Biochemist: How does the starting nanobody sit on this DUF1488 domain-containing protein from Cohaesibacter?

Target: MGLVFPNQTCNVDEDTGIIRFSGYDGLMEIRFSMTFETLDHLMKAHDEERQPHRQAFENLRSRIQNAAMRAYSRTRKSFYRLGLDSNF

Nanobody: EVQLLESGGGEVQPGGSLRLSCAASGFTLGYAAMSWYRQAPGKQREWVSTIYRSGRTRYAESVKGRFTISRDNAKNTLYLQMSSLRAEDTAVYYCAKDSDGFYVSDSEEPPVDYWGQGTLVTVKP

Structure prediction before any mutation:
């Protein structure tokens, strides 16, 4: 029954400035996105050095995945946008 | 709250030029992909051009070489420079903030999160 992240993959789209990743609730794929704007704010909030967005996502992955799990537990959907108002 | 306010529309002769502006508020334009769409009377809204966060641009075939999309991130403003205008360019032009979710070709509507109110461009016959 819970949302899990069995894969460590993400898609980083430099043109659009969007990072996409997936979790799974059983066999159901639950999809998440966040913008470079949100990631930049998260990096600054946690004193991360300026770095490529893929690396920043990896360094902050546990915080991002925890926020994704909280969003899923609050309202069950198949798509989520993790924005500045997310609790990371 | 996200708002998009278009301006610069008006009447123009064939072969003329206009510059459309779109003042954005409620988000940082330079982090987003932004687009122009247009809707001629009695037709469906159609994509015109996109500028990506990266600065890369794309155009509908019907406007290539005549229209230039650009932005001024310091002013949080999107532009469309239109030249060599033709009667078929007559339409309401809409500024759009592209979706920051998924670009899936499922049954959903255009991948746009927010639309402006539109500005009318009329190219005389």
């Amino acid at each position: 029954m819970g949302l899990v992240f069995p894969n460590q993959t993400c898609n980083v789209d430099e043109d659009t400035g969007i990072i996409r990743f997936s979790g799974y609730d059983g066999l159901m794929e639950i999809r998440f996105s966040m913008t470079f704007e949100t990631l930049d704010h998260l990096m600054k909030a946690h004193d991360e050095e300026r770095q490529p967005h893929r690396q920043a996502f990896e360094n902050l992955r546990s915080r991002i995945q925890n926020a994704a799990m909280r969003a899923y537990s609050r309202t069950r959907k198949s798509f989520y946008r993790l924005g500045l108002d997310s609790n990371f | 709250e996200v708002q998009l306010l278009e301006s610069g529309g008006g009447e123009v002769q064939p072969g003329g030029s206009l510059r459309l502006s779109c003042a954005a508020s409620g988000f940082t334009l330079g982090y987003a992909a932004m687009s122009w769409y247009r809707q001629a009377p009695g037709k469906q809204r159609e994509w015109v051009s996109t500028i990506y966060r990266s600065g890369r641009t794309r155009y509908a075939e019907s406007v290539k070489g005549r229209f230039t999309i650009s932005r001024d991130n310091a002013k949080n403003t999107l532009y469309l420079q239109m030249s060599s205008l033709r009667a078929e360019d007559t339409a309401v032009y809409y500024c759009a903030k592209d979706s920051d979710g998924f670009y899936v070709s499922d049954s959903e509507e255009p991948p746009v999160d927010y639309w402006g109110q539109g500005t009318l461009v009329t190219v005389k016959p």

Structural biologist: All structures and outcomes here are computed, not measured. Numbering is sequential along each chain. CDR1 meets the target's helix at Phe36, Glu37 and Asp40, CDR2 grips its acidic loop around Asp15, and CDR3 covers strands bearing Arg20, Arg31 and Arg81.

Biochemist: Round one puts leucine in place of binder Tyr31, which lies against that helix, and tyrosine in place of Arg53, which salt-bridges target Glu14. Before I order it, does it hurt binding?

Structural biologist: Yes, predicted binding suffers badly. No reliable pose emerges, and either mutation could be responsible.

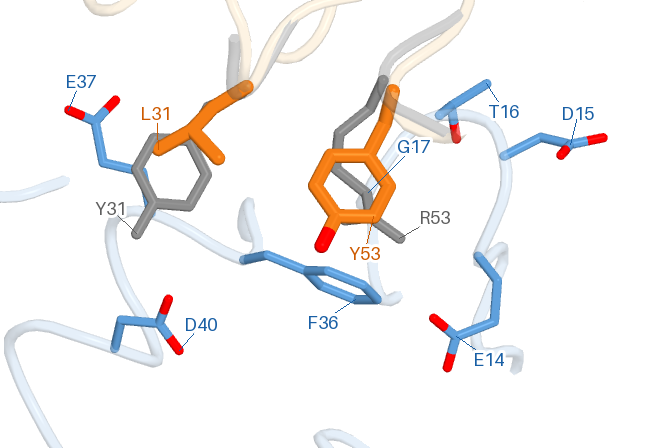
Leu31 and Tyr53 overlaid on the parent pose near target Asp40 and Glu14, with old side chains gray, new orange and target blue. Here and below, any dashes link polar atoms that lie close in one sampled model; the text goes by what most predictions agree on, which may be fewer bonds.

Biochemist: Will histidine in place of Tyr31, with phenylalanine replacing Tyr103, which grazes target Arg20, bind worse?

Structural biologist: Yes, far worse in prediction, with no dependable placement. Histidine may be too short to keep tyrosine's hydrogen bond to target Asp40.

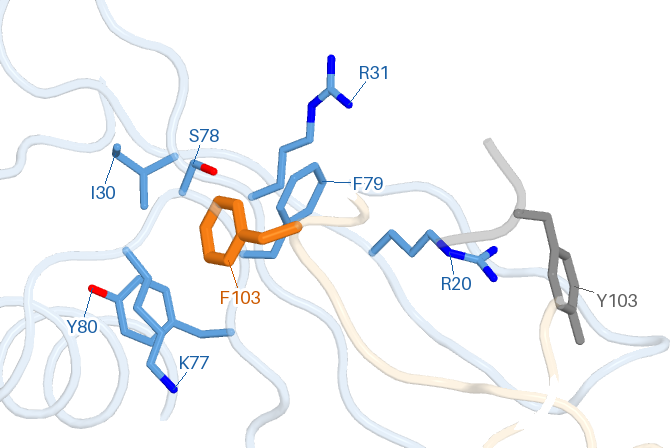
Phe103 overlaid on the parent pose near target Arg20.

Biochemist: Binder Ser99 hydrogen-bonds target Arg81, and Gly101 makes a backbone hydrogen bond with target Arg20. How do tyrosine and glutamate in their respective places alter the interaction?

Structural biologist: The modelled interaction is greatly diminished, and the pose uncertain. Larger side chains may crowd CDR3.

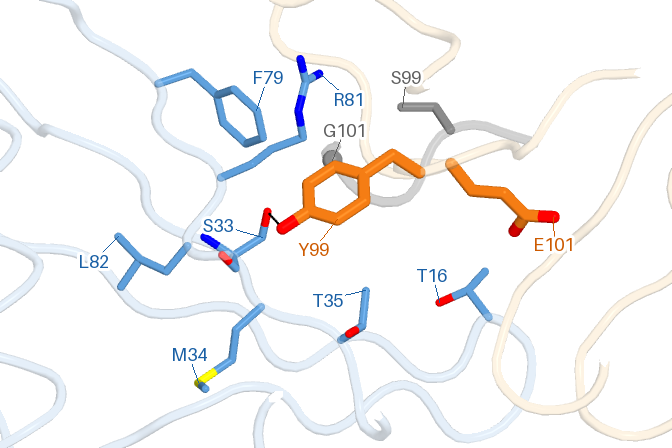
Tyr99 and Glu101 near target Ser33 and Arg81.

Biochemist: Does binding suffer with lysine in place of Arg56, which salt-bridges target Asp15, and aspartate in place of Val104, which brushes target Arg31?

Structural biologist: No, predicted binding improves, and this becomes the parent sequence. Lys56 keeps the bridge, while Asp104 has no steady contact. Binder Phe102 gains packing against target Ser33, and Ser99 loses its hydrogen bond. Aspartate may suit the arginine-rich surface, but neither mutation is isolated.

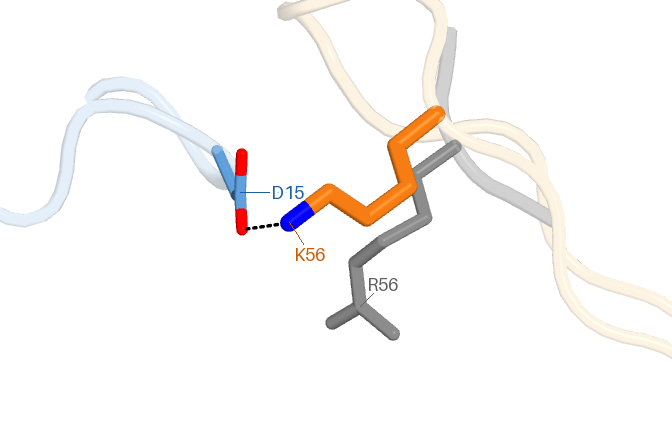
Lysine replacing Arg56 beside target Asp15.

Biochemist: Will alanine in place of Pro110, which has no lasting target contact, bind worse?

Structural biologist: No, about equally in prediction. Alanine finds no partner either, and the parent sequence keeps proline.

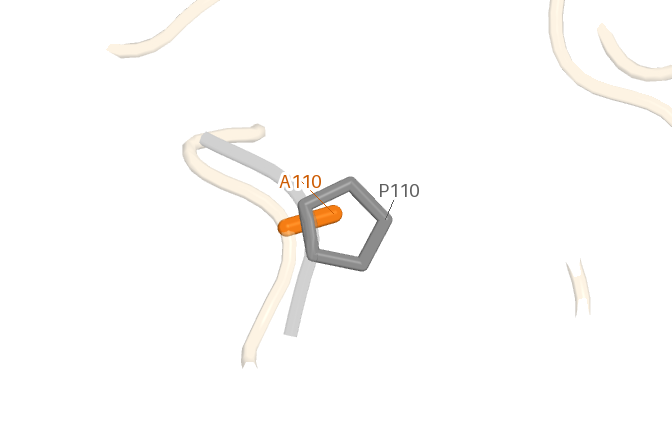
Alanine replacing Pro110, with no target residue nearby.

Biochemist: What is the effect of phenylalanine in place of Tyr31, plus glutamate in place of Ser54, which hydrogen-bonds target Asp15?

Structural biologist: Expected binding falls steeply, leaving no trustworthy pose. Phenylalanine lacks tyrosine's hydroxyl, and glutamate may repel the acidic loop.

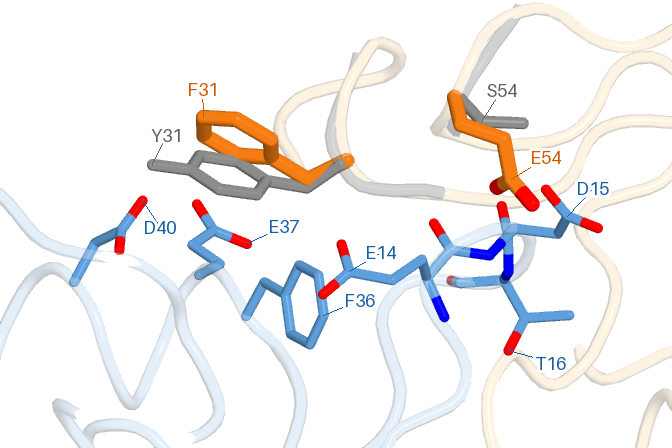
Phe31 and Glu54 overlaid on the parent pose near target Asp40 and Asp15.

Biochemist: Does that same phenylalanine hurt alongside leucine in place of Pro111, which has no stable target contact?

Structural biologist: Yes, predicted binding suffers severely, and placement is unresolved. That points toward the lost hydroxyl, although proline could be shaping CDR3.

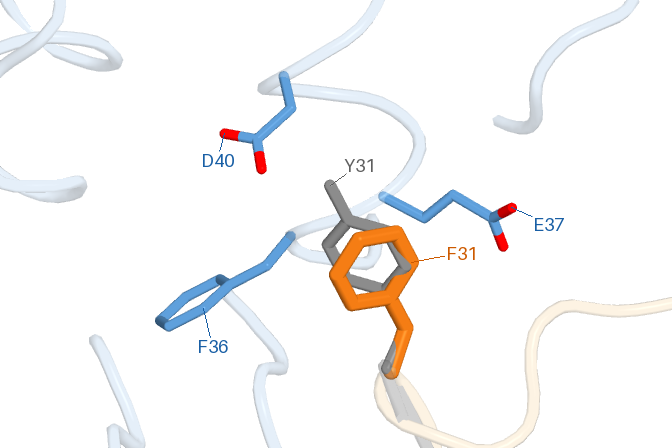
Phe31 overlaid on the parent pose near target Phe36, Glu37 and Asp40.

Biochemist: Binder Phe102 rests against target Arg20, Arg31, Phe32, Ser33 and Phe79. Will isoleucine in its place, again with phenylalanine replacing Tyr31, bind worse?

Structural biologist: Yes, much worse as modelled, without a convincing pose. Besides the hydroxyl, this removes a flat ring that probably suits those strands.

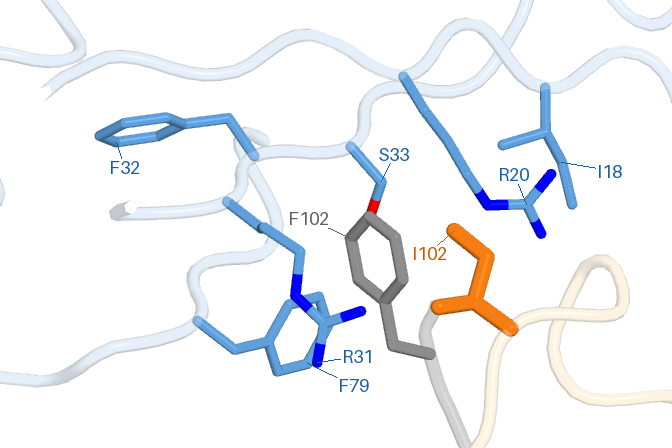
Ile102 overlaid on the parent pose near target Arg20 and Phe79.

Biochemist: How is binding altered by histidines in place of both Gly101 and Tyr52, the latter lying against target Asp15 and Thr16?

Structural biologist: It is predicted to weaken greatly. Without a settled pose, lost packing and a crowded CDR3 are only guesses.

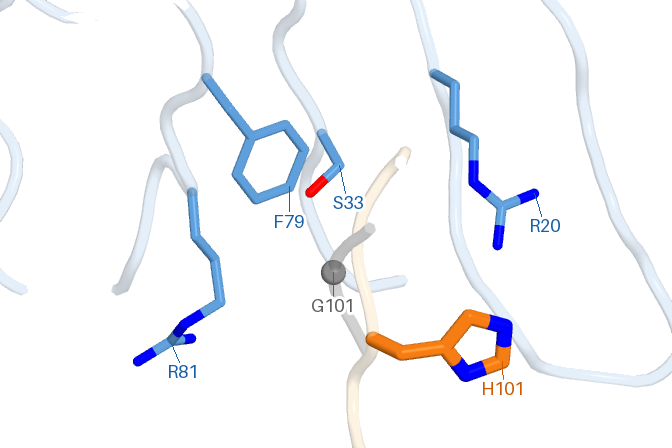
Histidine replacing Gly101 near target Arg20 and Arg81.

Biochemist: Do asparagines in place of Arg53 and Ser54, which both hold target Asp15 backbone to backbone, hurt?

Structural biologist: Yes, computed binding suffers heavily, and the arrangement is unclear. Asparagine could keep those backbone bonds, so the lost side-chain contacts may matter.

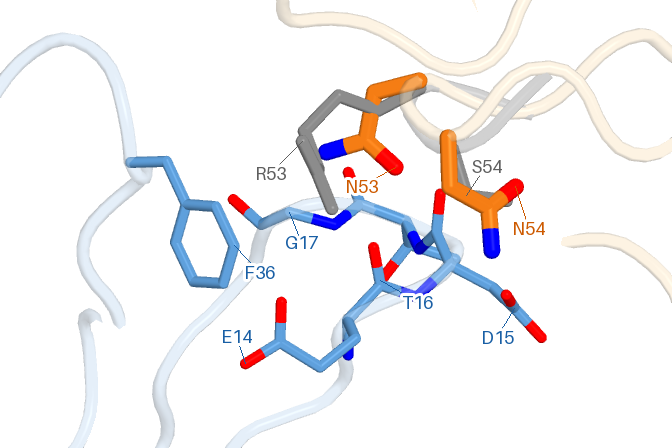
Asn53 and Asn54 overlaid on the parent pose near target Glu14 and Asp15.

Biochemist: Will histidine in place of helix-facing Tyr31, with leucine in place of strand-facing Phe102, bind worse?

Structural biologist: Yes, far worse in prediction, with no credible pose. Both contact patches are probably disturbed at once.

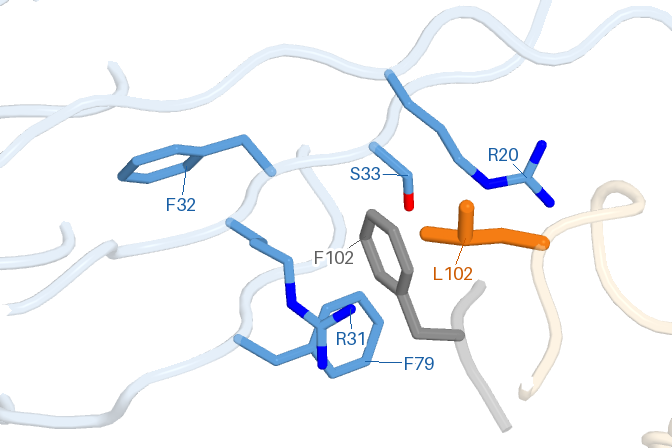
Leu102 overlaid on the parent pose near target Arg31 and Phe79.

Biochemist: What do arginine in place of Tyr31 and lysine in place of Arg53 do? Both original residues touch target Phe36.

Structural biologist: The predicted interaction is sharply diminished, and its geometry undetermined. Positive charge alone seems insufficient for this acidic surface.

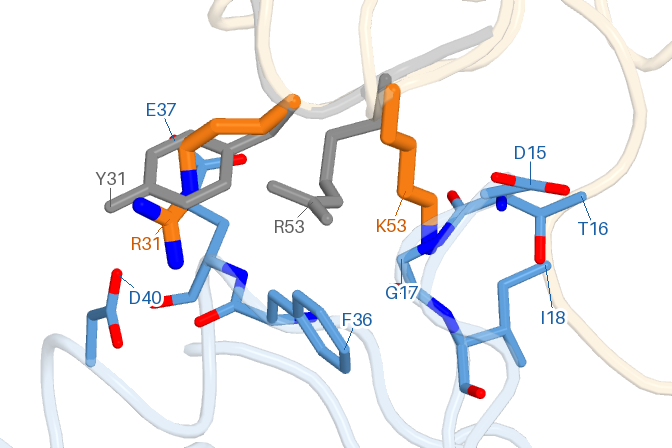
Binder Arg31 and Lys53 overlaid on the parent pose near target Phe36 and Asp40.

Biochemist: Does that lysine hurt when paired with phenylalanine in place of Tyr31?

Structural biologist: Yes, expected binding drops greatly, again without a reliable pose. Even conservative mutations may disturb hydrogen bonding here.

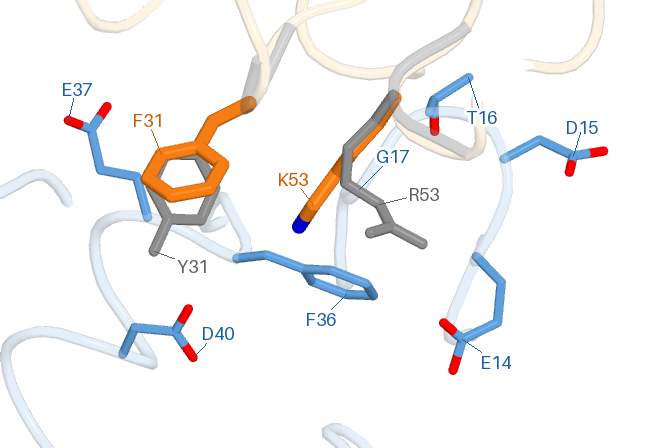
Phe31 and Lys53 overlaid on the parent pose near target Asp40 and Glu14.

Biochemist: Will tyrosine in place of Arg53, the partner of target Glu14, bind worse with proline in place of Ser99, which now skims target Ile18 and Arg81?

Structural biologist: No, better in prediction, and both join the parent sequence. Tyr53 gives up Glu14 but keeps the backbone bond to target Asp15 and lies against Thr16, Gly17 and Phe36. Binder Phe102 gains a backbone hydrogen bond with target Arg81, while binder Tyr52 and Asp100 shed some contacts. Aromatic packing or a stiffer CDR3 could explain the gain. In hindsight, leucine looks the likelier culprit in round one.

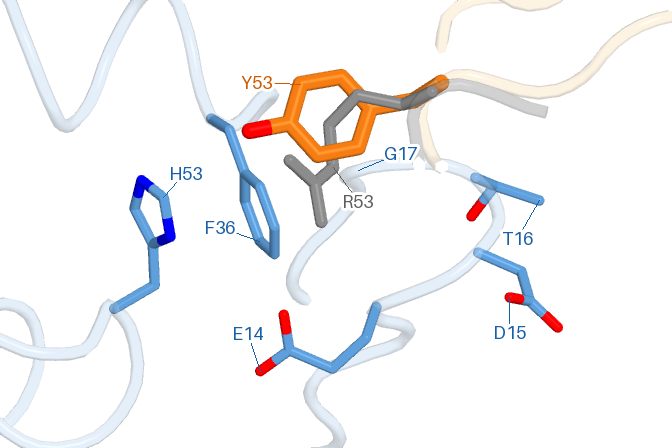
Tyrosine replacing Arg53 near target Thr16, Gly17 and Phe36.

Biochemist: Binder Gly101 now lightly touches target Ile18, Ser33 and Arg81. How does arginine in its place alter the interaction?

Structural biologist: The modelled interaction is greatly diminished. Arginine presses against target Phe79 and Arg81, bringing like charges together, and binder Phe102 loses target Arg31, Phe32 and Ser33. Repulsion and lost packing probably outweigh a salt bridge gained between binder Asp100 and target Arg81.

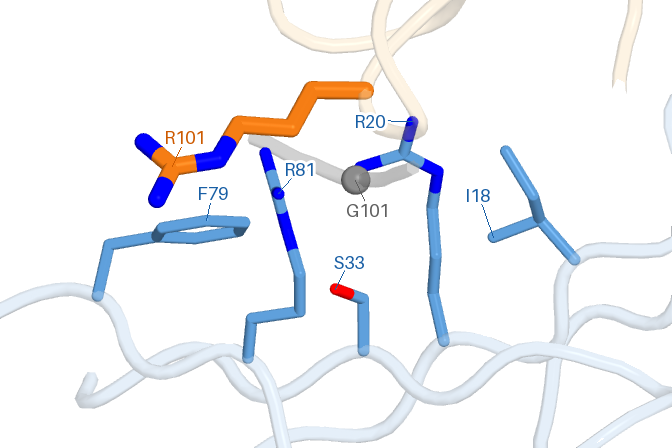
Arginine replacing Gly101 near target Phe79 and Arg81.

Biochemist: Does serine in place of binder Ala33, which has no steady target contact, hurt?

Structural biologist: No, it is predicted to help, and it enters the parent sequence. Serine just reaches target Asp15 and Thr16, while binder Tyr52 and Tyr53 gain packing against Asp15. It may act indirectly, settling CDR2 onto the loop.

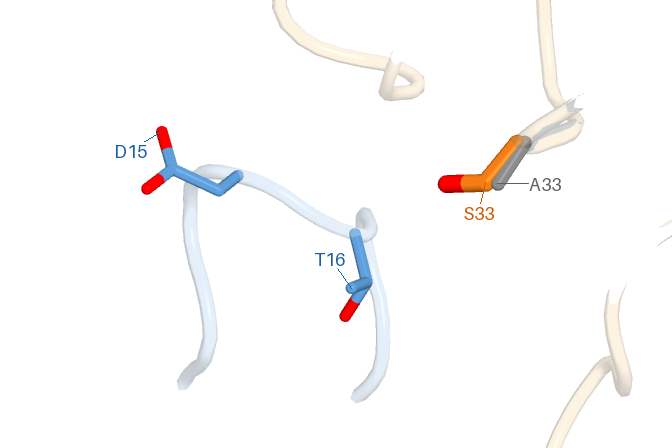
Serine replacing Ala33 near target Asp15 and Thr16.

Biochemist: Will aspartate in place of Pro99, which brushes target Ile18 and Arg81, bind worse?

Structural biologist: Yes, worse as computed, so proline stays. Binder Asp99 and Asp100 both salt-bridge target Arg81, but Phe102 loses its backbone bond there. Loop shape may matter more than added charge pairs.

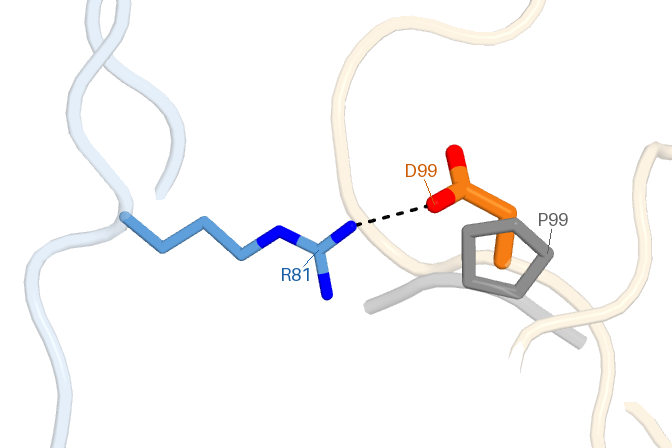
Aspartate replacing Pro99 beside target Arg81.

Biochemist: Which design comes out best?

Structural biologist: The one carrying Ser33, Tyr53, Lys56, Pro99 and Asp104. It is predicted to bind far better than the start, with a confidently modelled interface.

Sequence: EVQLLESGGGEVQPGGSLRLSCAASGFTLGYASMSWYRQAPGKQREWVSTIYYSGKTRYAESVKGRFTISRDNAKNTLYLQMSSLRAEDTAVYYCAKDPDGFYDSDSEEPPVDYWGQGTLVTVKP

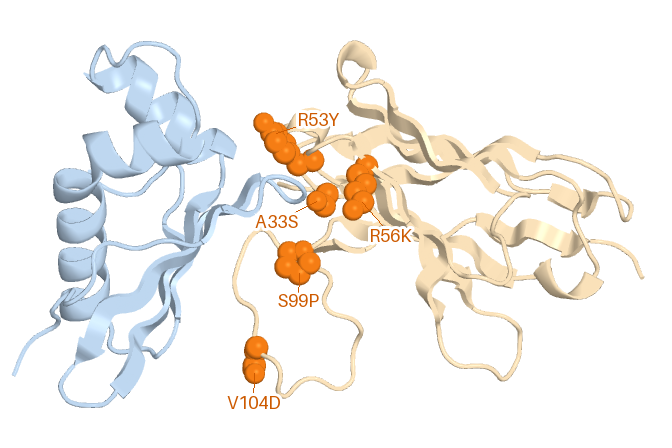
The final complex, with target pale blue, binder pale orange and mutated side chains as orange spheres.

Biochemist: What does this target want from a binder?

Structural biologist: At the target's helix, the predictions favor hydroxyls: binder Thr28 bonding to Glu37, and the aromatic Tyr31 to Asp40. At its acidic loop, they favor binder tyrosines at 52 and 53, small serines at 33 and 54, and a positive charge at 56. Over its strands, they favor the ring of binder Phe102, proline at 99, glycine at 101, and Asp113 paired with target Arg81.

They argue against bulk at 101 and against salt bridges that cost Phe102 its contacts. Every variant replacing Tyr31 also fares far worse, though each carries a second mutation.